The surface of the target that the binder covers is mostly one face of a long helix, rich in aspartate and glutamate, with a few hydrophobic side chains set among the acids. The target is a DUF4124 domain-containing protein from Pseudoalteromonas, and the sequence shown may be only one domain of it. The binder is a minibinder of 65 residues built from three helices. Both the structures and the effects on binding described here are the estimates of a structure prediction model, presumably reasonable, and none has been measured.

Target sequence: MKRLTALLIIPFTCSALDYYKCTTPDGVVFSQFPCEKQQQQQSLSFQSVNTSTKPFAQKDTIDNYIKKQHILHVQSDIKGVEHKISTLKKARLNELAQLKSQLEKHMSKEEKTALKREVKAKRKQIKEEYKDLIDFQKDELKRLKAVLASKR

Starting binder sequence: DRIRRLRRFFRRFLRYIKSNQNPERKRRMAIFVFKRMRKRFGKTKEGRILIPYYYIYLYYIITKP

Folding the sequences together gives this model.
């Protein structure tokens, strides 16, 4: 209860960080690091292309171009999320393998029985934690696929 | 121990939130984490005390420019 508890987690982890404004074909993204090669400071035509109101066909061509770029960006995001899911599954396997190896290296008497119980509990916890991370990525994948379908 | 489980859960997601450069995705991750914390730990005494502080920290992280 004390003021100590109220300060512990939240103020200590607060940090001020500089951000870079990266412009992508899909919008603006903030990053703690310099933008990737082609995403540095938007030089993009989103805003600089307007104003030519005379040709109606010219506006339609620009709108189609922007829609196509958005679709490509969403497709790239889908691939990135699929990769993250694969990476998370691999990381889970590695953590479980490391946990199992503790059981095989240790040769004590009654400590082995206690270690088996501890390993079983940690294994369940690791699976639950990775399931949550993967579930978030699966929700993102569903959202992105729905966005893609709505653009067709 | 319930406190240890809550802290470990939060720490794993926090690492993921901090590594994400997309502010909209950060916000969605934070909302997801908060909903999961409430679902799994919200009925425990420890969860009812700690979750509001974790929420404030997540809010600070996702609103930092």
């Amino acid at each position: 209860m004390k003021r100590l508890t109220a300060l512990l987690i939240i103020p200590f982890t607060c940090s001020a960080l500089d951000y870079y404004k990266c412009t992508t074909p899909d919008g603006v993204v903030f990053s703690q690091f310099p933008c990737e090669k082609q995403q540095q400071q938007q030089s993009l035509s989103f805003q600089s292309v307007n104003t030519s109101t005379k040709p109606f066909a010219q506006k339609d061509t620009i709108d189609n171009y922007i829609k196509k770029q958005h679709i490509l960006h969403v497709q790239s995001d889908i691939k990135g999320v699929e990769h993250k899911i694969s990476t998370l599954k691999k990381a889970r396997l590695n953590e479980l393998a490391q946990l199992k190896s503790q059981l095989e290296k240790h040769m004590s008497k009654e400590e082995k029985t206690a270690l088996k119980r501890e390993v079983k509990a940690k294994r369940k916890q690791i699976k639950e934690e990775y399931k949550d991370l993967i579930d978030f990525q699966k929700d993102e994948l569903k959202r992105l696929k729905a966005v893609l379908a709505s653009k067709r | 121990d319930r406190i240890r489980r809550l802290r470990r859960f939060f720490r794993r997601f926090l690492r993921y939130i901090k590594s994400n450069q997309n502010p909209e995705r950060k916000r969605r991750m934070a909302i997801f984490v908060f909903k999961r914390m409430r679902k799994r730990f919200g009925k425990t005494k420890e969860g009812r005390i700690l979750i509001p502080y974790y929420y404030i920290y997540l809010y600070y992280i996702i609103t930092k420019p």

In the starting model, two binder helices supply the contacts. On helix 1, R5 forms a salt bridge with the target's E128, R8 hydrogen-bonds to Q125 and lies against E129, and R12 pairs with E95 and E129. Between these arginines, F9 rests on D132, F13 on D132 and L133, and Y16 on L88 and L133. On helix 2, R25 and R28 both pair with E140, though each also has a like charge nearby (K84 and R143 respectively). M29 sits on F136, F32 on D135 and F136, while R36 bridges D132 and D135 and R40 bridges D132. Each variant below is compared with the template, the best design so far, and a substitution is carried forward only if the variant is predicted to bind better.

The first variant carries Y16L, on helix 1 of the binder. As a result of this substitution, predicted affinity toward the target is gained, and L16 enters the template. Y16 lies against L88 and L133 of the target, whereas L16 only grazes L133. The pose shifts, and the binder's R12 loses its salt bridge with E95. The listed contacts therefore shrink, and they do not explain the gain.

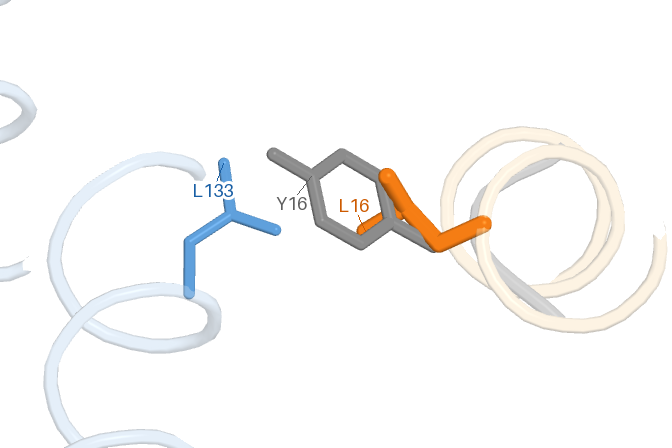
Close-up of Y16L near the target's L133, with the old side chain in gray, the new one in orange and the target residue in blue. Here and below, any dashes link polar atoms that lie close in one sampled model; the description keeps to bonds found in a majority of the models.

Y59A is a substitution on helix 3 of the binder. The complex between the target and the Y59A variant is predicted to bind about as tightly as the template, which stays unchanged. Neither Y59 nor A59 has a lasting contact with the target, so removing the large aromatic side chain takes nothing visible from the interface.

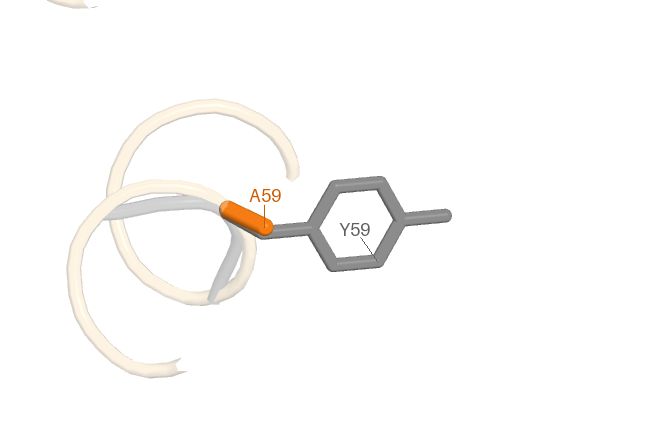
Close-up of Y59A, where no target residue is close enough to be drawn.

In the next variant, F32V alters the middle of helix 2. Set against the template, the F32V variant is predicted to bind far more weakly, and F32 is retained. The phenylalanine covers D135 and F136 of the target. With valine the model settles on no reliable placement, so no new contacts can be read. The likely reason is the loss of the aromatic ring that lies against F136.

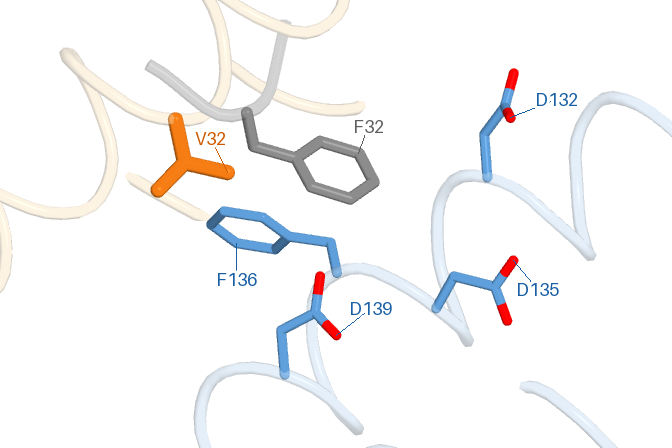
Close-up of F32V with the target's D132, D135, F136 and D139.

L58F places an aromatic side chain on helix 3. As a result of L58F, predicted affinity toward the target is lost, by a plain margin, and L58 stays in the template. Neither the leucine nor the phenylalanine has a steady contact with the target, yet the pose shifts. The contacts do not explain this result; an effect within the binder itself is possible but is not shown.

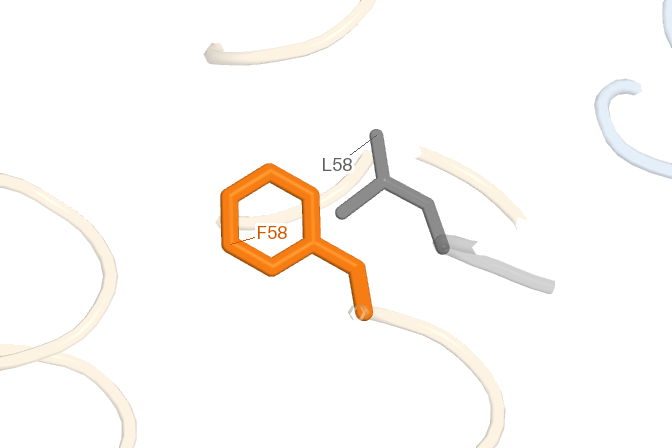
Close-up of L58F, where no target residue is close enough to be drawn.

F9E exchanges a hydrophobic residue of helix 1 for an acidic one. The complex between the target and the F9E variant is predicted to bind far less tightly than the template, which keeps F9. The phenylalanine rests on the target's D132, and the glutamate variant yields no dependable pose. A negative charge brought towards an aspartate should be repelled, which probably accounts for much of the loss.

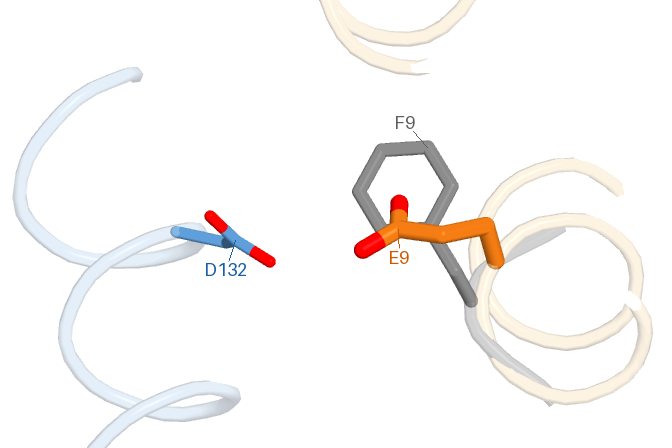
Close-up of F9E, laid onto the earlier design's pose, with the target's D132.

F32L returns to position 32 with a larger aliphatic side chain than valine. Compared with the template, the F32L variant is predicted to be a far weaker binder, and F32 again remains. The contacts of F32 with D135 and F136 have no trustworthy successor in the model. Leucine is hydrophobic but has no ring, which fits the inference that aromaticity matters here.

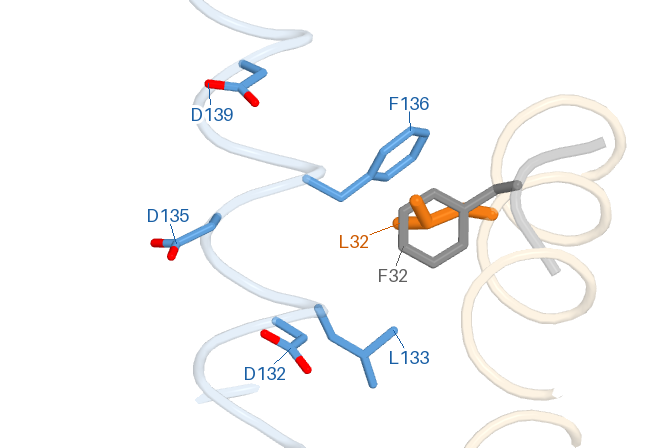
Close-up of F32L with the target's D132, L133, D135, F136 and D139.

R12K exchanges one basic residue of helix 1 for another. As a result of R12K, predicted affinity toward the target is lost by a large margin, and the template keeps R12. In the template R12 forms a salt bridge with the target's E129 and lies along E129 and L133. The lysine variant gives no confident arrangement. Since lysine keeps the positive charge, loss of charge cannot be the reason, and the contacts offer no other.

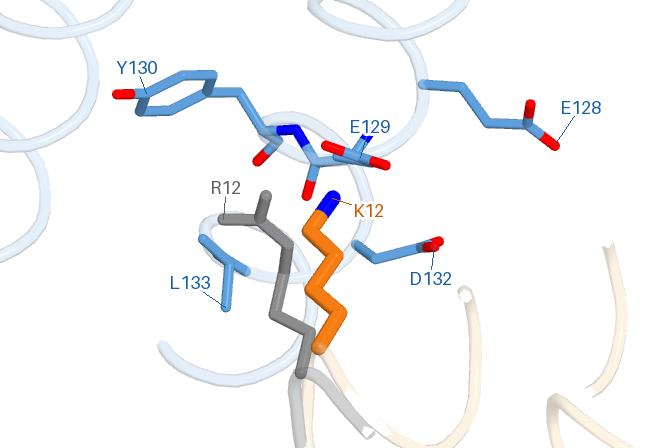
Close-up of R12K, laid onto the earlier design's pose, with the target's E128, E129, Y130, D132 and L133.

R36K makes the same kind of exchange on helix 2. The complex between the target and the R36K variant is predicted to bind less tightly than the template, by a plain but not a large margin, and R36 stays. The arginine bridges both D132 and D135 of the target, whereas K36 keeps only the bridge to D132, in a shifted pose. The loss plausibly reflects the missing partner.

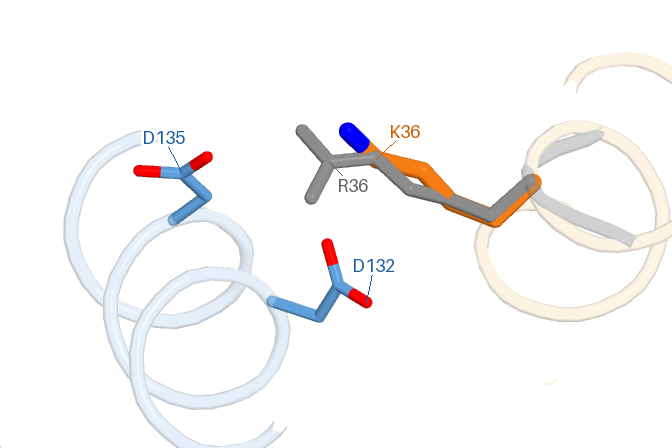
Close-up of R36K, with the old binder laid onto the new pose, beside the target's D132 and D135.

At the same position, R36Y introduces a large, uncharged aromatic residue. Against the template, the R36Y variant is expected to bind far more weakly, and it is set aside. The two salt bridges of R36, to D132 and D135, cannot be formed by tyrosine, and the model finds no convincing pose. Size without positive charge appears insufficient between these acids.

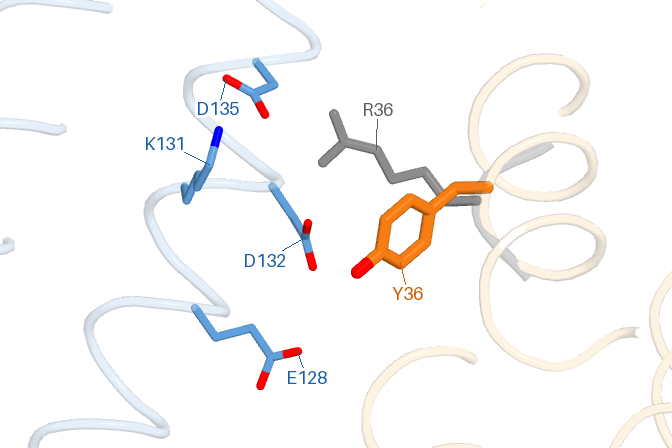
Close-up of R36Y, laid onto the earlier design's pose, with the target's E128, K131, D132 and D135.

R36A cuts the same side chain back almost to the backbone. As a result of R36A, predicted affinity toward the target is lost, again by a large margin, and the template remains as it was. Alanine can neither pair with D132 and D135 nor cover D135 as the arginine does, and the pose is not predicted with confidence. As with tyrosine, the missing charge is the simplest explanation.

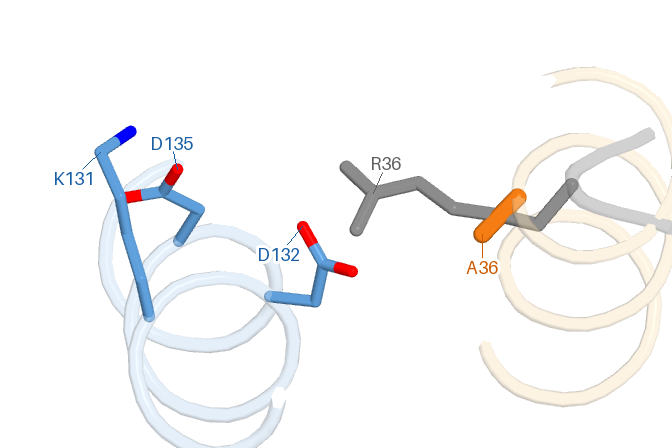
Close-up of R36A with the target's K131, D132 and D135.

F32R places a basic residue at position 32, next to the target's D135. The complex between the target and the F32R variant is predicted to bind far less tightly than the template, so F32 is kept. The model gives no firm placement for R32. Although a positive charge might be expected to suit D135, it does not appear to replace an aromatic ring lying against F136.

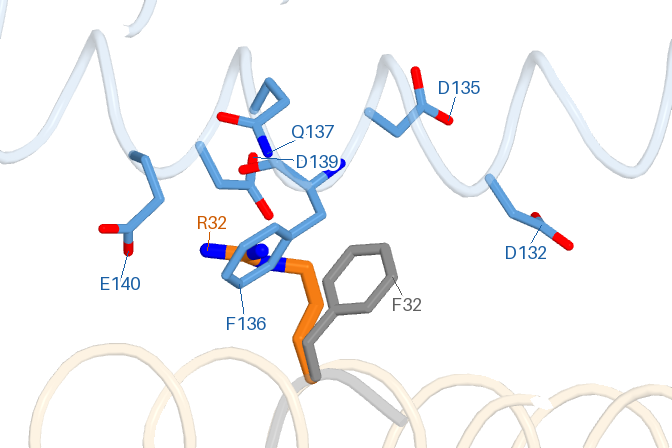
Close-up of F32R, laid onto the earlier design's pose, with the target's D132, D135, F136, Q137, D139 and E140.

R25V replaces a charged residue near the start of helix 2 with a small hydrophobic one. Set against the template, the R25V variant is predicted to bind more tightly, and V25 joins L16 in the template. By this stage R25 no longer pairs with E140 and makes only a faint contact with the target's Q137. V25 makes an equally faint one with F136, and the pose shifts. A hydrophobic side chain suits F136, but so slight a contact explains the gain only in part.

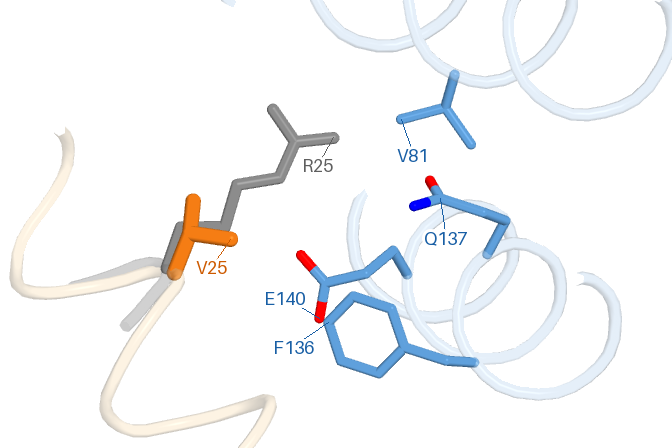
Close-up of R25V with the target's V81, F136, Q137 and E140.

R8T shortens a basic residue of helix 1 to a small polar one. As a result of R8T, predicted affinity toward the target is plainly lost, and R8 remains in the template. The arginine hydrogen-bonds to the target's Q125 and lies against it. T8 merely brushes Q125 and E129, in a shifted pose. The loss of a positive charge close to the acidic E129 is a likely contributor.

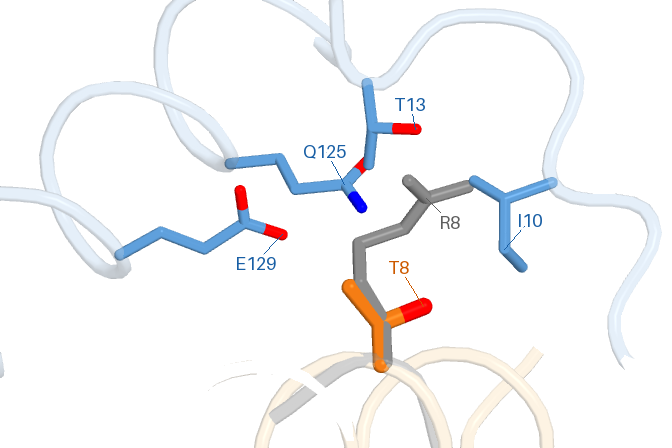
Close-up of R8T, with the old binder laid onto the new pose, beside the target's I10, T13, Q125 and E129.

R8Y tests a bulky aromatic residue at the same place. The complex between the target and the R8Y variant is predicted to bind less tightly than the template, by a plain margin, and R8 stays. Y8, like the threonine, touches Q125 and E129 only lightly, and the hydrogen bond to Q125 is gone. Bulk does not compensate here, which again points towards the lost charge.

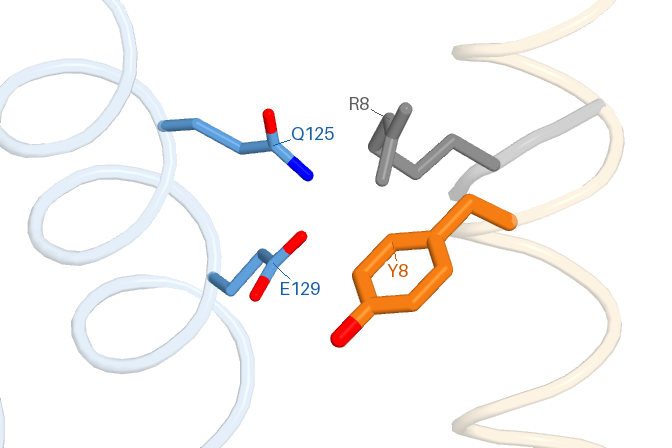
Close-up of R8Y with the target's Q125 and E129.

R12K is now made on the template that carries V25. Here the R12K variant and the template are predicted to bind about equally, and R12 is kept. K12 retains both the salt bridge with the target's E129 and the packing against it. The pose shifts, and other binder residues gain contacts: F13 with F136, P23 with T51 and R27 with V49. The retained charge fits the even result, but the earlier R12K variant fared far worse, so the effect seems to depend on the background or on the uncertainty of the prediction.

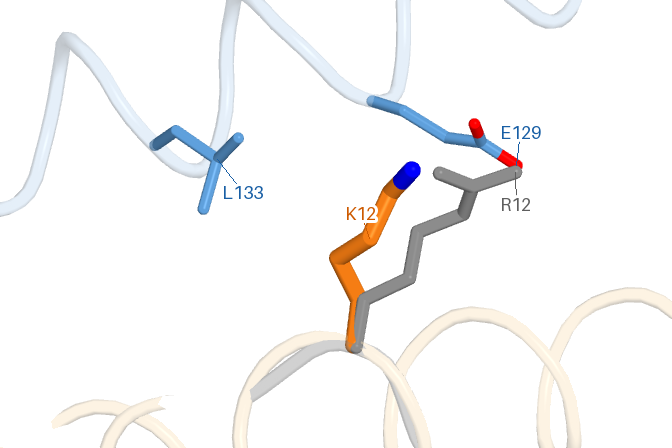
Close-up of R12K on the later template, with the old binder laid onto the new pose, beside the target's E129 and L133.

F32M sets a long, flexible hydrophobic side chain at position 32. As a result of F32M, predicted affinity toward the target is lost by a large margin, and the template is unchanged. F32 now covers D132 as well as D135 and F136, while the methionine variant has no well-defined pose. Methionine is hydrophobic and of fair size, so the absent ring remains the most consistent explanation.

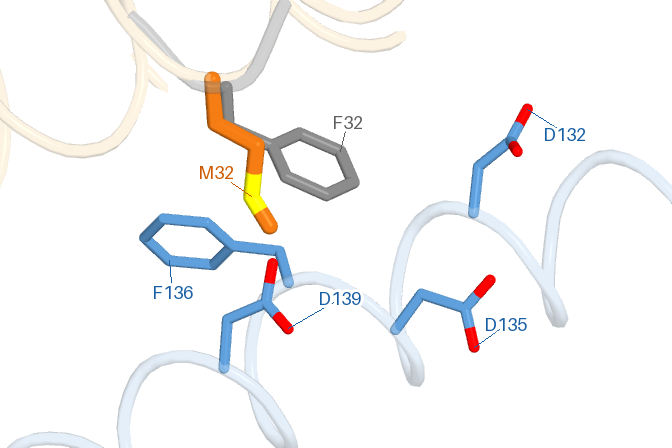
Close-up of F32M, laid onto the earlier design's pose, with the target's D132, D135, F136 and D139.

F32L is likewise made on the template with V25. The complex between the target and the F32L variant is predicted to bind far less tightly than the template, and F32 stays in place. The contacts with D132, D135 and F136 again have no reliable counterpart. The outcome matches that of F32L on the earlier template, so the change of background does not rescue leucine.

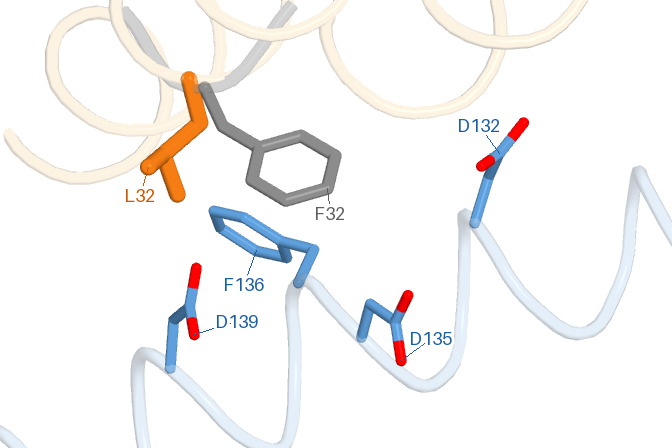
Close-up of F32L on the later template, laid onto the earlier design's pose, with the target's D132, D135, F136 and D139.

F13W exchanges one aromatic residue of helix 1 for a larger one. Compared with the template, the F13W variant is predicted to bind more tightly, and W13 is carried forward. F13 lies on D132 and L133 of the target; W13 keeps both and adds F136. The wider aromatic surface probably helps, although the pose as a whole is different and may contribute as well.

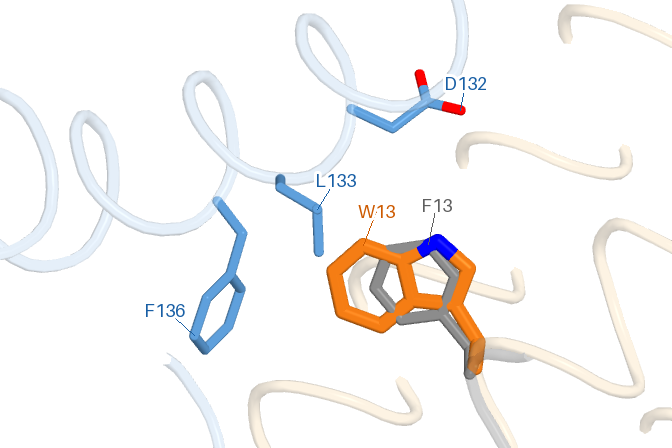
Close-up of F13W, with the old binder laid onto the new pose, beside the target's D132, L133 and F136.

R28S replaces a basic residue of helix 2 with a small polar one. As a result of R28S, predicted affinity toward the target is plainly lost, and R28 stays. The arginine forms a salt bridge with the target's E140 and lies along E140 and R143, despite the like charge of the latter. S28 has only a hydrogen bond to E140 and a contact with F136, in a shifted pose. Losing the charge opposite E140 seems to cost more than relief from R143 returns.

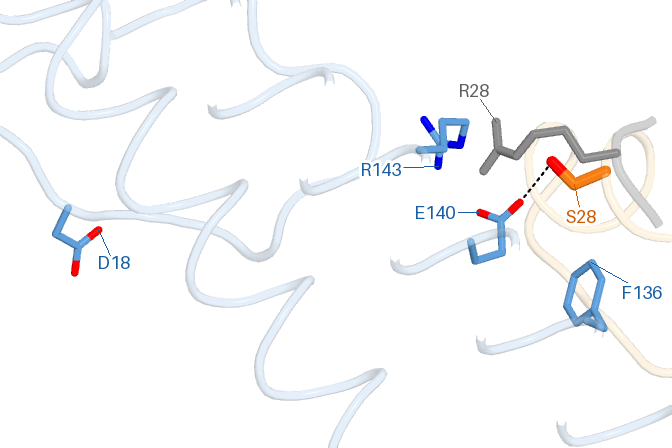
Close-up of R28S with the target's D18, F136, E140 and R143.

The best design overall is thus the template carrying Y16L, R25V and F13W, which is predicted to bind far better than the starting design.

Final binder sequence: DRIRRLRRFFRRWLRLIKSNQNPEVKRRMAIFVFKRMRKRFGKTKEGRILIPYYYIYLYYIITKP

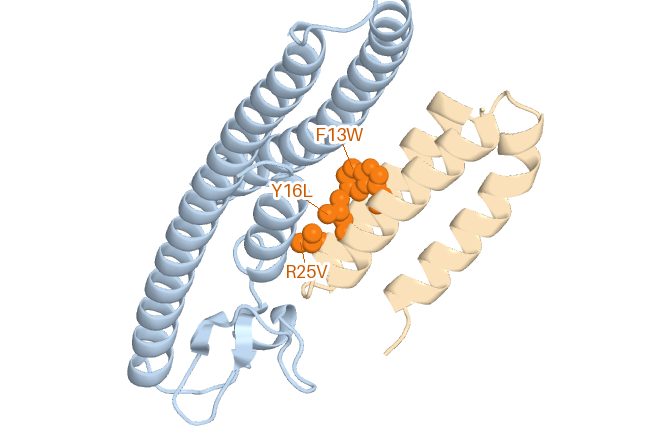
The whole final complex, with the target in pale blue, the binder in pale orange and the side chains that differ from the start as orange spheres.

What this target wants from a binder, as far as the predictions show, is positive charge placed opposite its acids and aromatic surface laid between them. At position 36, arginine is favored because it reaches both D132 and D135; lysine is a weaker substitute, and uncharged residues fare far worse. Arginine is also favored at position 8, near Q125 and E129, and at position 28, opposite E140. At position 12 a basic residue meets E129, but arginine is the safer choice, since lysine matches it on only one of two templates. R5 and R40 form salt bridges with E128 and, for R40, also D132, and M29 covers F136; these three are never varied, so their importance is inferred from contacts alone.

The hydrophobic part of the interface centers on F136 and L133. Phenylalanine is strongly favored at position 32, where valine, leucine, methionine and arginine all fail by a large margin in the predictions; no other aromatic residue is tried there. Tryptophan is favored over phenylalanine at position 13. At position 9 the predictions favor keeping phenylalanine and avoiding an acidic residue beside D132. Leucine at position 16 and valine at position 25 are preferred to the original tyrosine and arginine, though their light contacts leave the reason open. Away from the interface, position 59 tolerates alanine, whereas L58 is better left alone. In general, the predictions advise against adding negative charge to this acidic face, removing an arginine that pairs with it, or replacing the ring at position 32 with a side chain that is merely hydrophobic.